The starting design is an antibody Fv that lies across a mostly helical face of its target, a sialate O-acetylesterase domain-containing protein. Every structure and binding outcome here is computed, and none comes from an experiment.

Target: MAGFLWWQGDKDRYNAAHSAMYGKNLVQLFKALRKEFNAPKAKMVVATLGQTDKDEATGNEKMIIDGMFAFGKAYPGEAAVVYTHPLSMGSSSNAHYGGNAKTYMNVGLGMGAAMVELLKGAK

Starting design: VH: QVQLQQSGPRLVRPSQTLSLTCAISGDSVSTFGVLWNWIRQSPSRGLEWLGYTGYLGDWRNDYAVSVKSRITVNPDTSRNQFTLQLNSVTPEDTALYYCARRFYTLPTQYWGQGTLVTVSS VL: QSALTQPASVSGSPGQSITISCTGTSSIKLSRYSVSWYQQHPDKAPKVLLYYDDVRFSGVSSRFSGSKSGNTASLTISGLQAEDQADYHCSSESSDLRTVFGGGTKLTVL

Predicted structure:
Amino acid sequence: MAGFLWWQGDKDRYNAAHSAMYGKNLVQLFKALRKEFNAPKAKMVVATLGQTDKDEATGNEKMIIDGMFAFGKAYPGEAAVVYTHPLSMGSSSNAHYGGNAKTYMNVGLGMGAAMVELLKGAK
Amino acid sequence: QVQLQQSGPRLVRPSQTLSLTCAISGDSVSTFGVLWNWIRQSPSRGLEWLGYTGYLGDWRNDYAVSVKSRITVNPDTSRNQFTLQLNSVTPEDTALYYCARRFYTLPTQYWGQGTLVTVSS
Amino acid sequence: QSALTQPASVSGSPGQSITISCTGTSSIKLSRYSVSWYQQHPDKAPKVLLYYDDVRFSGVSSRFSGSKSGNTASLTISGLQAEDQADYHCSSESSDLRTVFGGGTKLTVL
Repeated sequence: MAGFLWWQGDKDRYNAAHSAMYGKNLVQLFKALRKEFNAPKAKMVVATLGQTDKDEATGNEKMIIDGMFAFGKAYPGEAAVVYTHPLSMGSSSNAHYGGNAKTYMNVGLGMGAAMVELLKGAK
Repeated sequence: QVQLQQSGPRLVRPSQTLSLTCAISGDSVSTFGVLWNWIRQSPSRGLEWLGYTGYLGDWRNDYAVSVKSRITVNPDTSRNQFTLQLNSVTPEDTALYYCARRFYTLPTQYWGQGTLVTVSS
Repeated sequence: QSALTQPASVSGSPGQSITISCTGTSSIKLSRYSVSWYQQHPDKAPKVLLYYDDVRFSGVSSRFSGSKSGNTASLTISGLQAEDQADYHCSSESSDLRTVFGGGTKLTVL
């Protein structure tokens, strides 16, 4: 098992408590996945929500994206965060980017490329 | 191992076009998420980011405001390289030019050897 | 586009700690953007030290650390050594993938 890919968090932005705990919950998730799949060396790539501009984010969206980046910083060489706003088109993630298939493809490719960089040790 | 090898003229006359090439080994110019940058360095300005080309689901380009009207950065997938063209140069464009590989939002890790370009009559 | 502001030079003695500042402009606010730090020895290309404000790049000594507060980022070098004598550059990376460098700081080890 080489690693885990995670692209979720849209529902958490509607709940301040969930948003505030997002980074810590990612740590617990990563540990649980490694244990459940008996994969103690597996890497993790987390993609941000496509509607979130990290330079302009406030409130719950800021807490979530900051939590994601804090998670990546806590696991250098083991985890990476893909900022997906530049890869996203259409509407918010809750509206499935207006059905824009290219957004899903680009985010998937971005996550895959980040996993390759992690597995090569280039981070 | 990613390596970047630069080539191009070291002397260019004012008003002409400065053209440089960066050959890539150990990676592809079309690798998703990679930004292929040109950066220059002079005693008066230090390091100055000029622009990039990169594939993010489509080919993207972005350029520094200071040179935006005169610069083009192009990929060449058949030769696995990318180029800089800077039009209408003046002596103020005299600098050490670097090509560099940046993965997406990470810092610029791989740099070419540098090419000192002098613009003078 | 304006460069980020760094002191032109800093000096220190072996074993001391020094700090190099990097200050954003009115349009380039470092509270919003990631900051990276590069070391450059004479006749060499820059080498990454830190990124995301304070994450050390692979193989970089723990003597190098970073911080950021408001519109100012700082690189701190503890236990200064002769080989730390070099130029140091900060950069900011915006979410739209643009990069702006600082003017550079020459560190002299006396």

Numbering runs sequentially along each chain. Binder residues are marked VH or VL, and unmarked ones belong to the target.

VH Phe32 rests on Leu87, Asn106, Leu109 and Gly110. In CDR-H3, VH Arg101 pairs with Glu117, VH Phe103 covers Ala113, Ala114 and Glu117, and VH Tyr104 meets Tyr83 and Leu87. VL reaches the Lys54–Asp55 loop and the helix bearing Phe69 and Lys73. Each mutant is compared with the parent sequence, meaning the best design so far.

## VL Y33K

This swap puts lysine in place of a CDR-L1 tyrosine that leans on Asp55. The mutant's affinity is estimated to be far higher than the starting design's, and it becomes the parent sequence. The lysine forms a salt bridge with Asp55, while VL Arg32 and VL Glu93 gain hydrogen bonds to the same loop. A flexible cation probably suits this acidic spot better than a bulky ring.

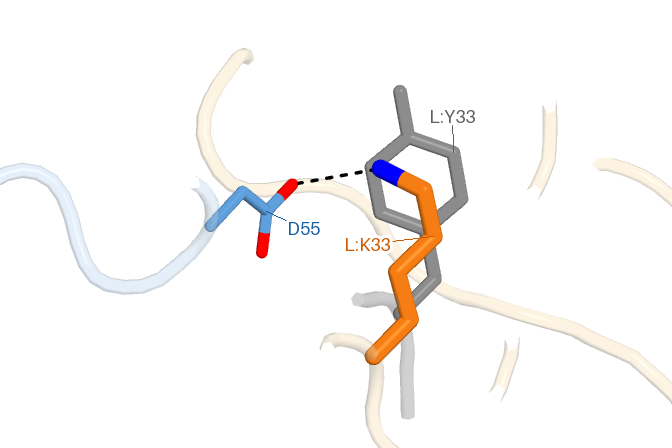
VL Y33K beside Asp55, with the old side chain gray, the new one orange and the target's residues blue. Only one of the repeated predictions is pictured each time, with dashes for its possible hydrogen bonds; the text follows the consensus of the predictions, so the two can differ.

## VL V55L

In CDR-L2, VL Val55 touches Lys73 and Pro76. So here's the deal with leucine there: it is predicted to bind about the same, and valine stays. Leucine keeps only the Lys73 contact, so its extra carbon seems to find nothing useful to fill.

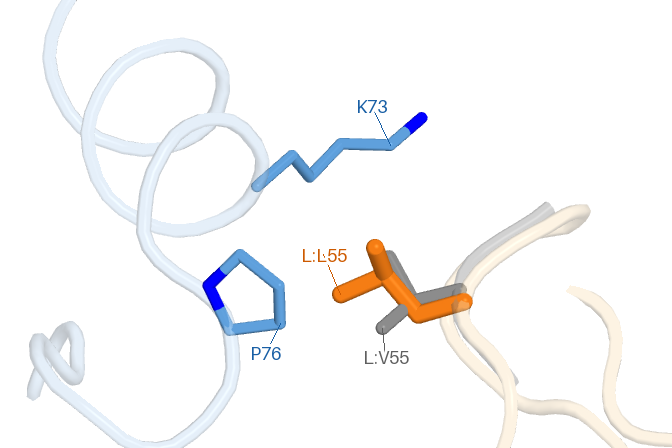
VL V55L with the target's Lys73 and Pro76.

## VH F32Y, VH D58L and VL D53F

VH Phe32 occupies the Leu87–Leu109 patch, while VH Asp58 and VL Asp53 graze Lys102 and Lys73, respectively. With all three swaps in place, modelled binding is far weaker than for the parent sequence. No reliable pose emerges to explain this. A hydroxyl in a greasy patch could hurt, as could removing acids near lysines.

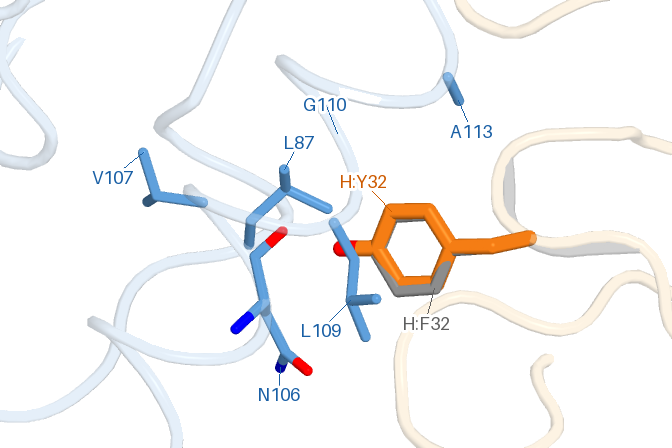
VH F32Y laid onto the parent's pose, near Leu87, Asn106, Leu109 and Gly110.

## VH G57Q

VH Gly57, in CDR-H2, sits just within reach of Lys102 and Asn106. With glutamine there, affinity is estimated to be far below that of the parent sequence. The mutant cannot be placed with confidence, but the position may lack room for a side chain or need glycine's backbone freedom.

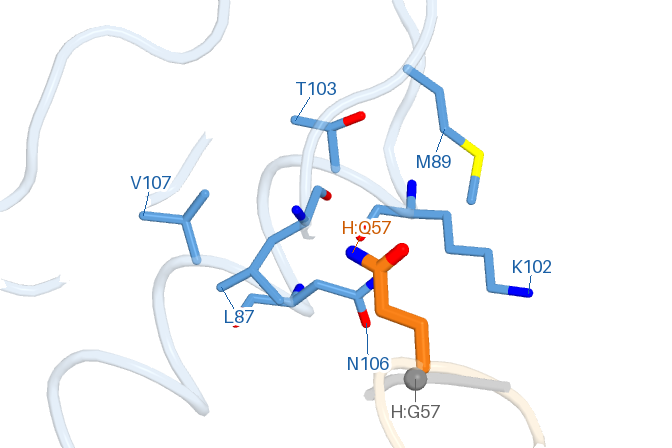
VH G57Q overlaid on the parent's pose, near Leu87, Lys102 and Asn106.

## VL S34F

VL Ser34 in CDR-L1 makes no lasting contact with the target. The verdict on phenylalanine is that predicted binding improves, so the swap is carried forward. The ring settles against Phe69, probably burying nonpolar surface that serine cannot reach.

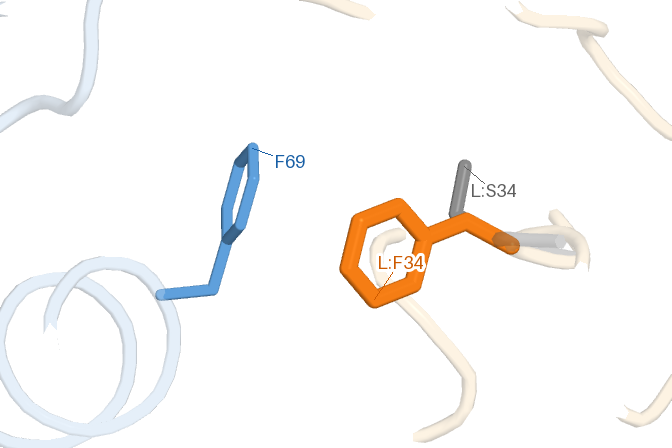
VL S34F with the target's Phe69.

## VH Y104F, VH T108S and VL S94T

VH Tyr104 lies against Tyr83 and hydrogen-bonds to its backbone, VH Thr108 is off the interface, and VL Ser94 brushes Lys54 and Asp55. With these swaps in place, computed binding is stronger, and all three join the parent sequence.

VH Phe104 gives up the hydrogen bond and nestles against Val82 and Leu87, while the other two positions engage the target no more than before. VH Phe32 adds Ala113 and VH Thr105 picks up Lys54 and Tyr83, though VL loses some loop contacts. Better hydrophobic seating of CDR-H3 is plausible, but no swap is tested alone.

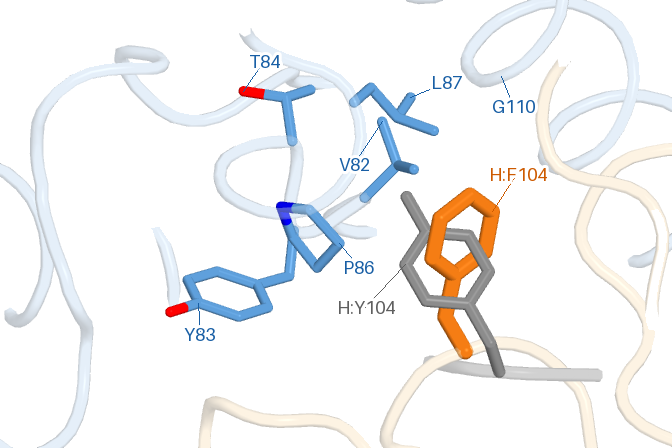
VH Y104F among the target's Val82, Tyr83, Pro86 and Leu87.

## VH F32S, VH R101P and VL F34Y

Here the old residues cover the Leu87–Leu109 patch, pair with Glu117 and touch Phe69, respectively. The mutant's estimated affinity is far lower than the parent sequence's. Serine retains only Leu109 and proline loses the salt bridge, whereas tyrosine still meets Phe69. The VH swaps look the likelier causes, and a new salt bridge from VH Asp58 to Lys102 does not compensate.

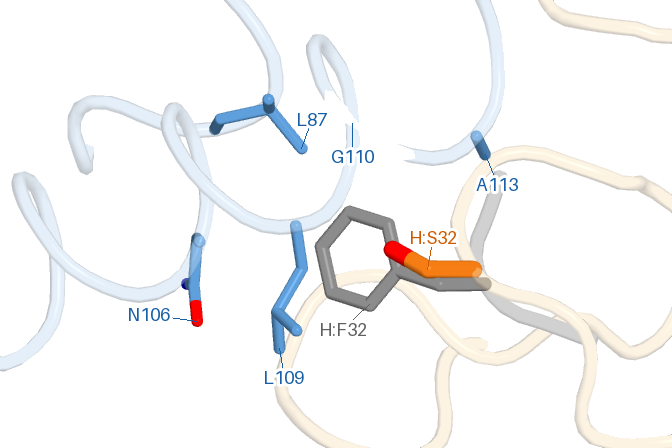
VH F32S with the target's Leu87, Asn106, Leu109, Gly110 and Ala113.

## VH F103T, VL Y51H and VL E93D

VH Phe103 spans Ala113, Ala114 and Glu117, VL Tyr51 skims Pro76, and VL Glu93 bonds to Lys54 through its backbone. The upshot for this mutant is worse predicted binding than the parent sequence. Aspartate preserves the backbone bond, but neither threonine nor histidine holds a contact, and VH Arg101 lets go of Glu117. Uncovering the two alanines probably contributes, since their small side chains leave a shelf suited to a ring.

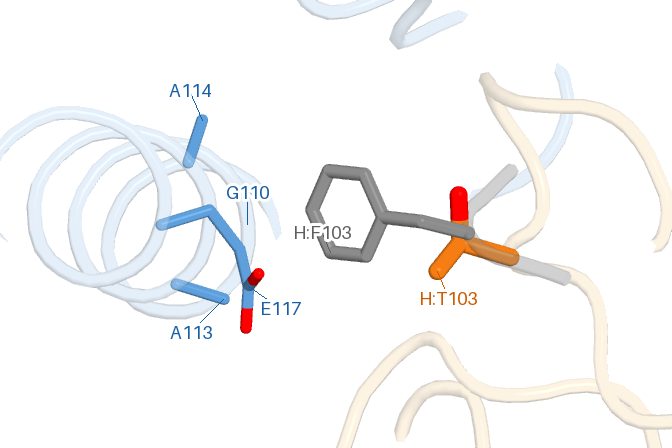
VH F103T opposite the target's Ala113, Ala114 and Glu117.

## VL Y51F

This swap removes the hydroxyl from the framework tyrosine that skims Pro76. With it in place, modelled binding is about the same, and the parent sequence stands. Phenylalanine makes no persistent contact, suggesting that the hydroxyl adds little.

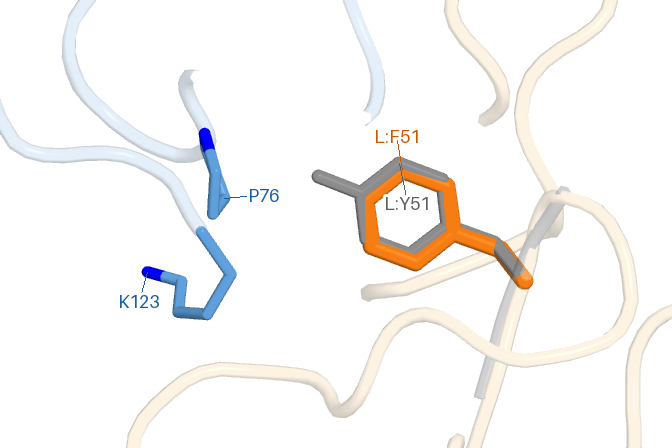
VL Y51F with the target's Pro76 and Lys123.

## VH D58N

VH Asp58 only just reaches Lys102. The asparagine mutant's affinity is estimated to be close to the parent sequence's, and it is not kept. The glancing contact fades, so this charge appears to do little work.

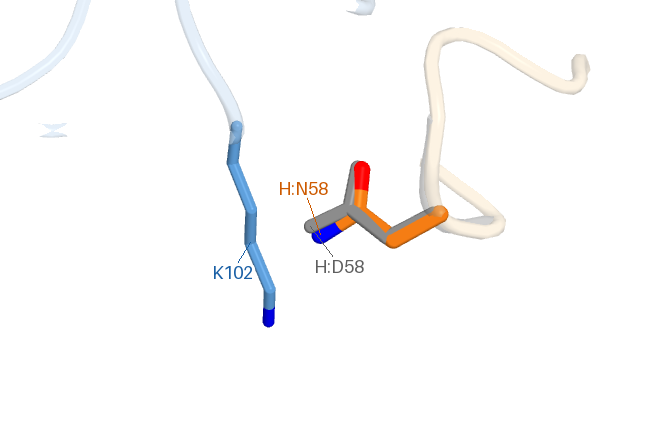
VH D58N near the target's Lys102.

## VL R32H

VL Arg32 bonds to the Lys54 backbone, pairs with Asp66, and lies against Asp55 and the similarly charged Lys62. Here's how histidine fares: it is expected to bind about the same, so arginine stays. Only the Asp55 contact survives. Relief from Lys62 repulsion may offset the lost bonds.

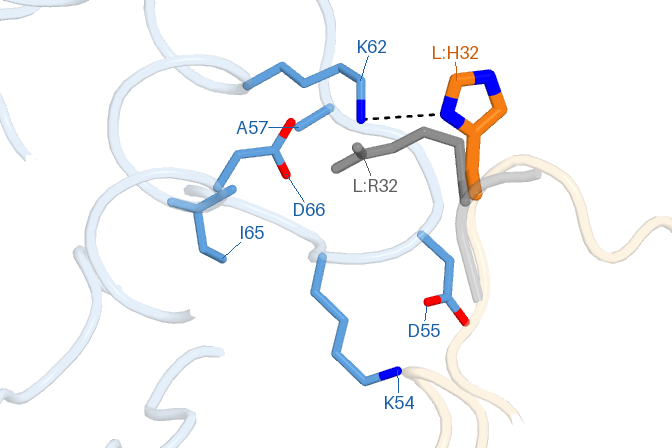
VL R32H among the target's Lys54, Asp55, Lys62 and Asp66.

## VL R32G

The same arginine, reaching from Lys54 to Asp66, now loses its whole side chain. With glycine in place, predicted binding is again about level, and the parent sequence is unchanged. Glycine merely grazes the target, so the arginine seems to bring little net benefit. VL Lys33 also loses its Asp55 salt bridge, suggesting that this bond alone does not explain the Y33K gain.

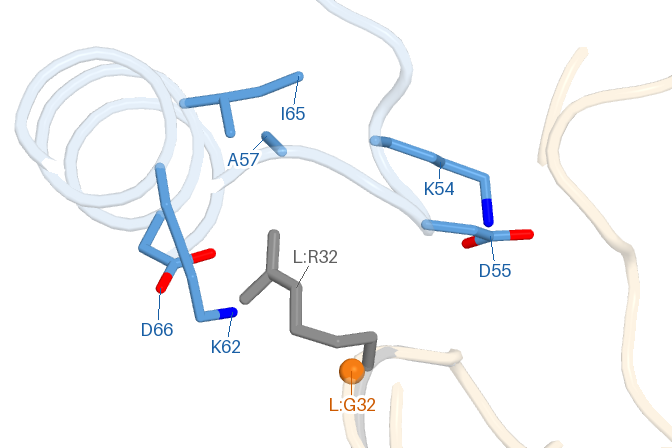
VL R32G with the target's Lys54, Asp55, Lys62 and Asp66.

## VL E93K

This swap reverses the charge of a CDR-L3 residue whose backbone bonds to Lys54. Estimated affinity is close to that of the parent sequence, which is retained. The lysine has no stable contact, while VH Phe104 adds Tyr83 and Pro86 and other packing is lost. These shifts may roughly cancel.

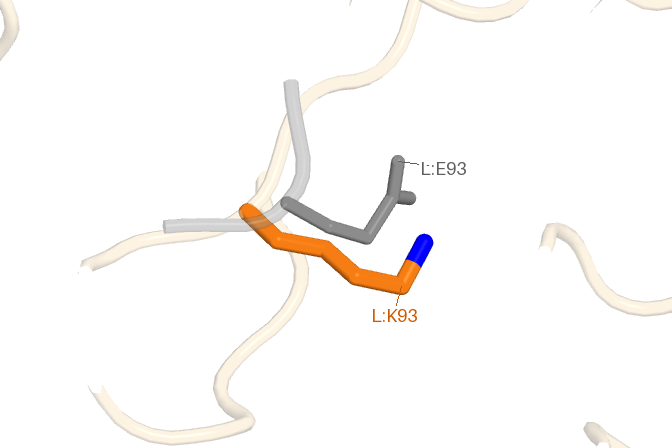
VL E93K, with no target residue near enough to draw.

## VH F32I, VL E93Y and VL T94E

VH Phe32 fills its hydrophobic patch, VL Glu93 bonds to Lys54, and VL Thr94 brushes Lys54 and Asp55. The story with this mutant is that it binds worse than the parent sequence in the prediction. Isoleucine holds Leu87, Asn106 and Leu109 but misses Gly110 and Ala113. Both VL positions disengage and VL Arg32 sheds contacts, so either chain could be responsible.

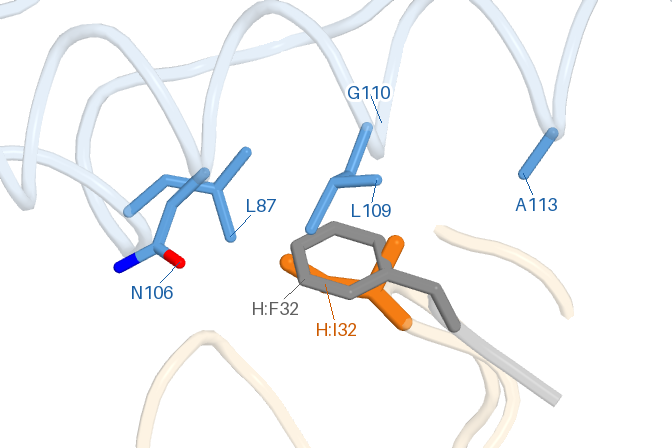
VH F32I against the target's Leu87, Asn106, Leu109, Gly110 and Ala113.

## VH F32N, VH R101K and VL T94A

The same phenylalanine changes along with the arginine paired to Glu117 and the threonine beside Lys54 and Asp55. With these swaps in place, computed binding is far weaker than for the parent sequence. Lysine keeps the salt bridge and alanine still brushes Asp55, but asparagine touches only Leu109, and VH Phe103 slips off Ala113 and Glu117. Lost packing along this helix is the likely cost.

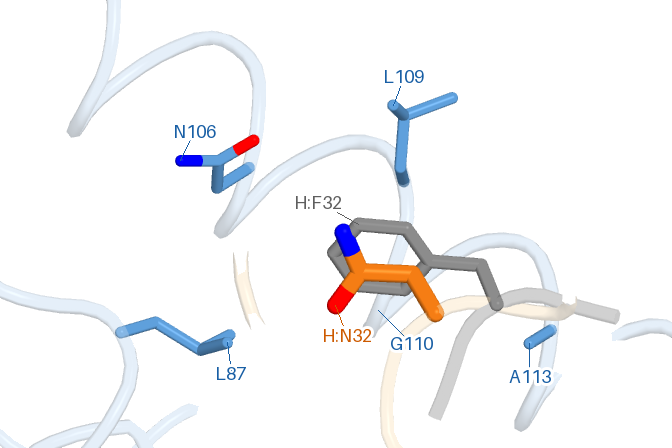
VH F32N near the target's Leu87, Leu109 and Ala113.

## VH F103R, VL R32D and VL S95M

VH Phe103 covers the alanine shelf, VL Arg32 pairs with Asp66, and VL Ser95 hydrogen-bonds to Asp53 and Asp55. The mutant's affinity is estimated to be lower than the parent sequence's. The new arginine touches only Glu117, aspartate pairs with Lys62, and methionine lies on Lys54, Asp55 and Tyr83 without serine's hydrogen bonds. Losing the ring, those bonds or both could explain the drop.

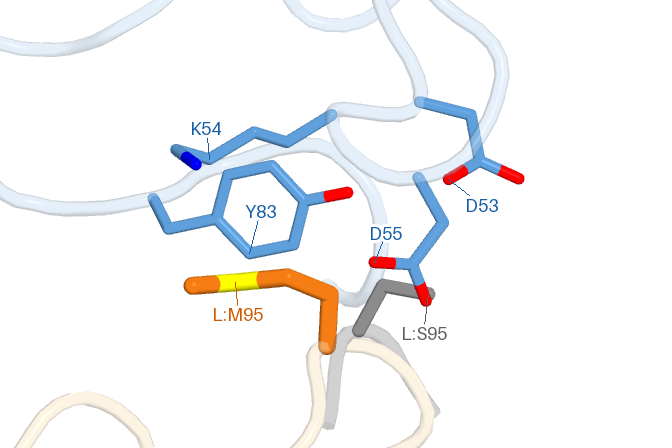
VL S95M with the target's Asp53, Lys54, Asp55 and Tyr83.

## VH F32P

Now VH Phe32, which touches Leu87, Asn106, Leu109, Gly110 and Ala113, changes alone. So here's the deal with proline: it is predicted to bind far worse than the parent sequence. It reaches only Leu109, as serine and asparagine do. The missing ring is the probable cause, although proline may also distort CDR-H1.

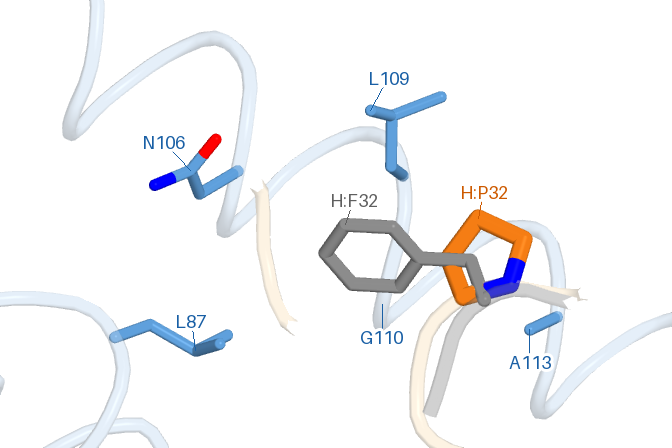
VH F32P facing the target's Leu87, Asn106, Leu109, Gly110 and Ala113.

## What the target wants

The best design carries VH Y104F and T108S with VL Y33K, S34F and S94T, and is predicted to bind far better than the start.

Final design: VH: QVQLQQSGPRLVRPSQTLSLTCAISGDSVSTFGVLWNWIRQSPSRGLEWLGYTGYLGDWRNDYAVSVKSRITVNPDTSRNQFTLQLNSVTPEDTALYYCARRFFTLPSQYWGQGTLVTVSS VL: QSALTQPASVSGSPGQSITISCTGTSSIKLSRKFVSWYQQHPDKAPKVLLYYDDVRFSGVSSRFSGSKSGNTASLTISGLQAEDQADYHCSSETSDLRTVFGGGTKLTVL

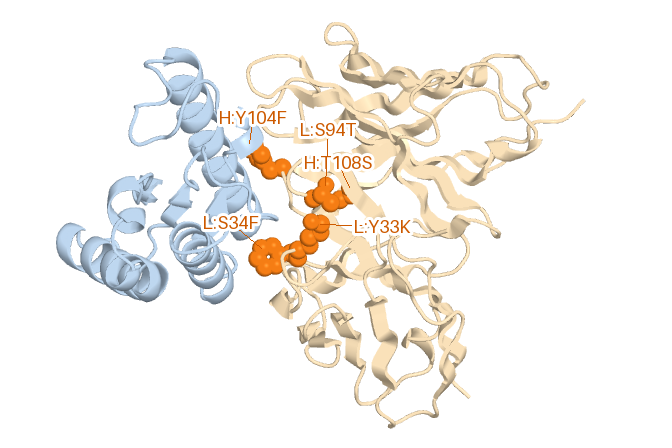
The final complex, with the target pale blue, the binder pale orange and side chains that differ from the start as orange spheres.

The predictions favor phenylalanines on the target's nonpolar patches: VH 32 over Leu87 and Leu109, VH 103 over Ala113 and Ala114, VH 104 against Val82 and Leu87, and VL 34 against Phe69. Single swaps support VH 32 and VL 34, while the other two rest on combined mutants. Around this core they favor lysine at VL 33 near Asp55 and, less certainly, a cation at VH 101 for Glu117 and a small hydrogen-bonding side chain at VL 95.

They argue against replacing VH Phe32, since every mutant that does so fares worse, even the one with tyrosine, and against adding bulk at VH Gly57. VH 58 and VL 32, 51, 55 and 93 tolerate the single swaps tried, with no predicted gain in binding.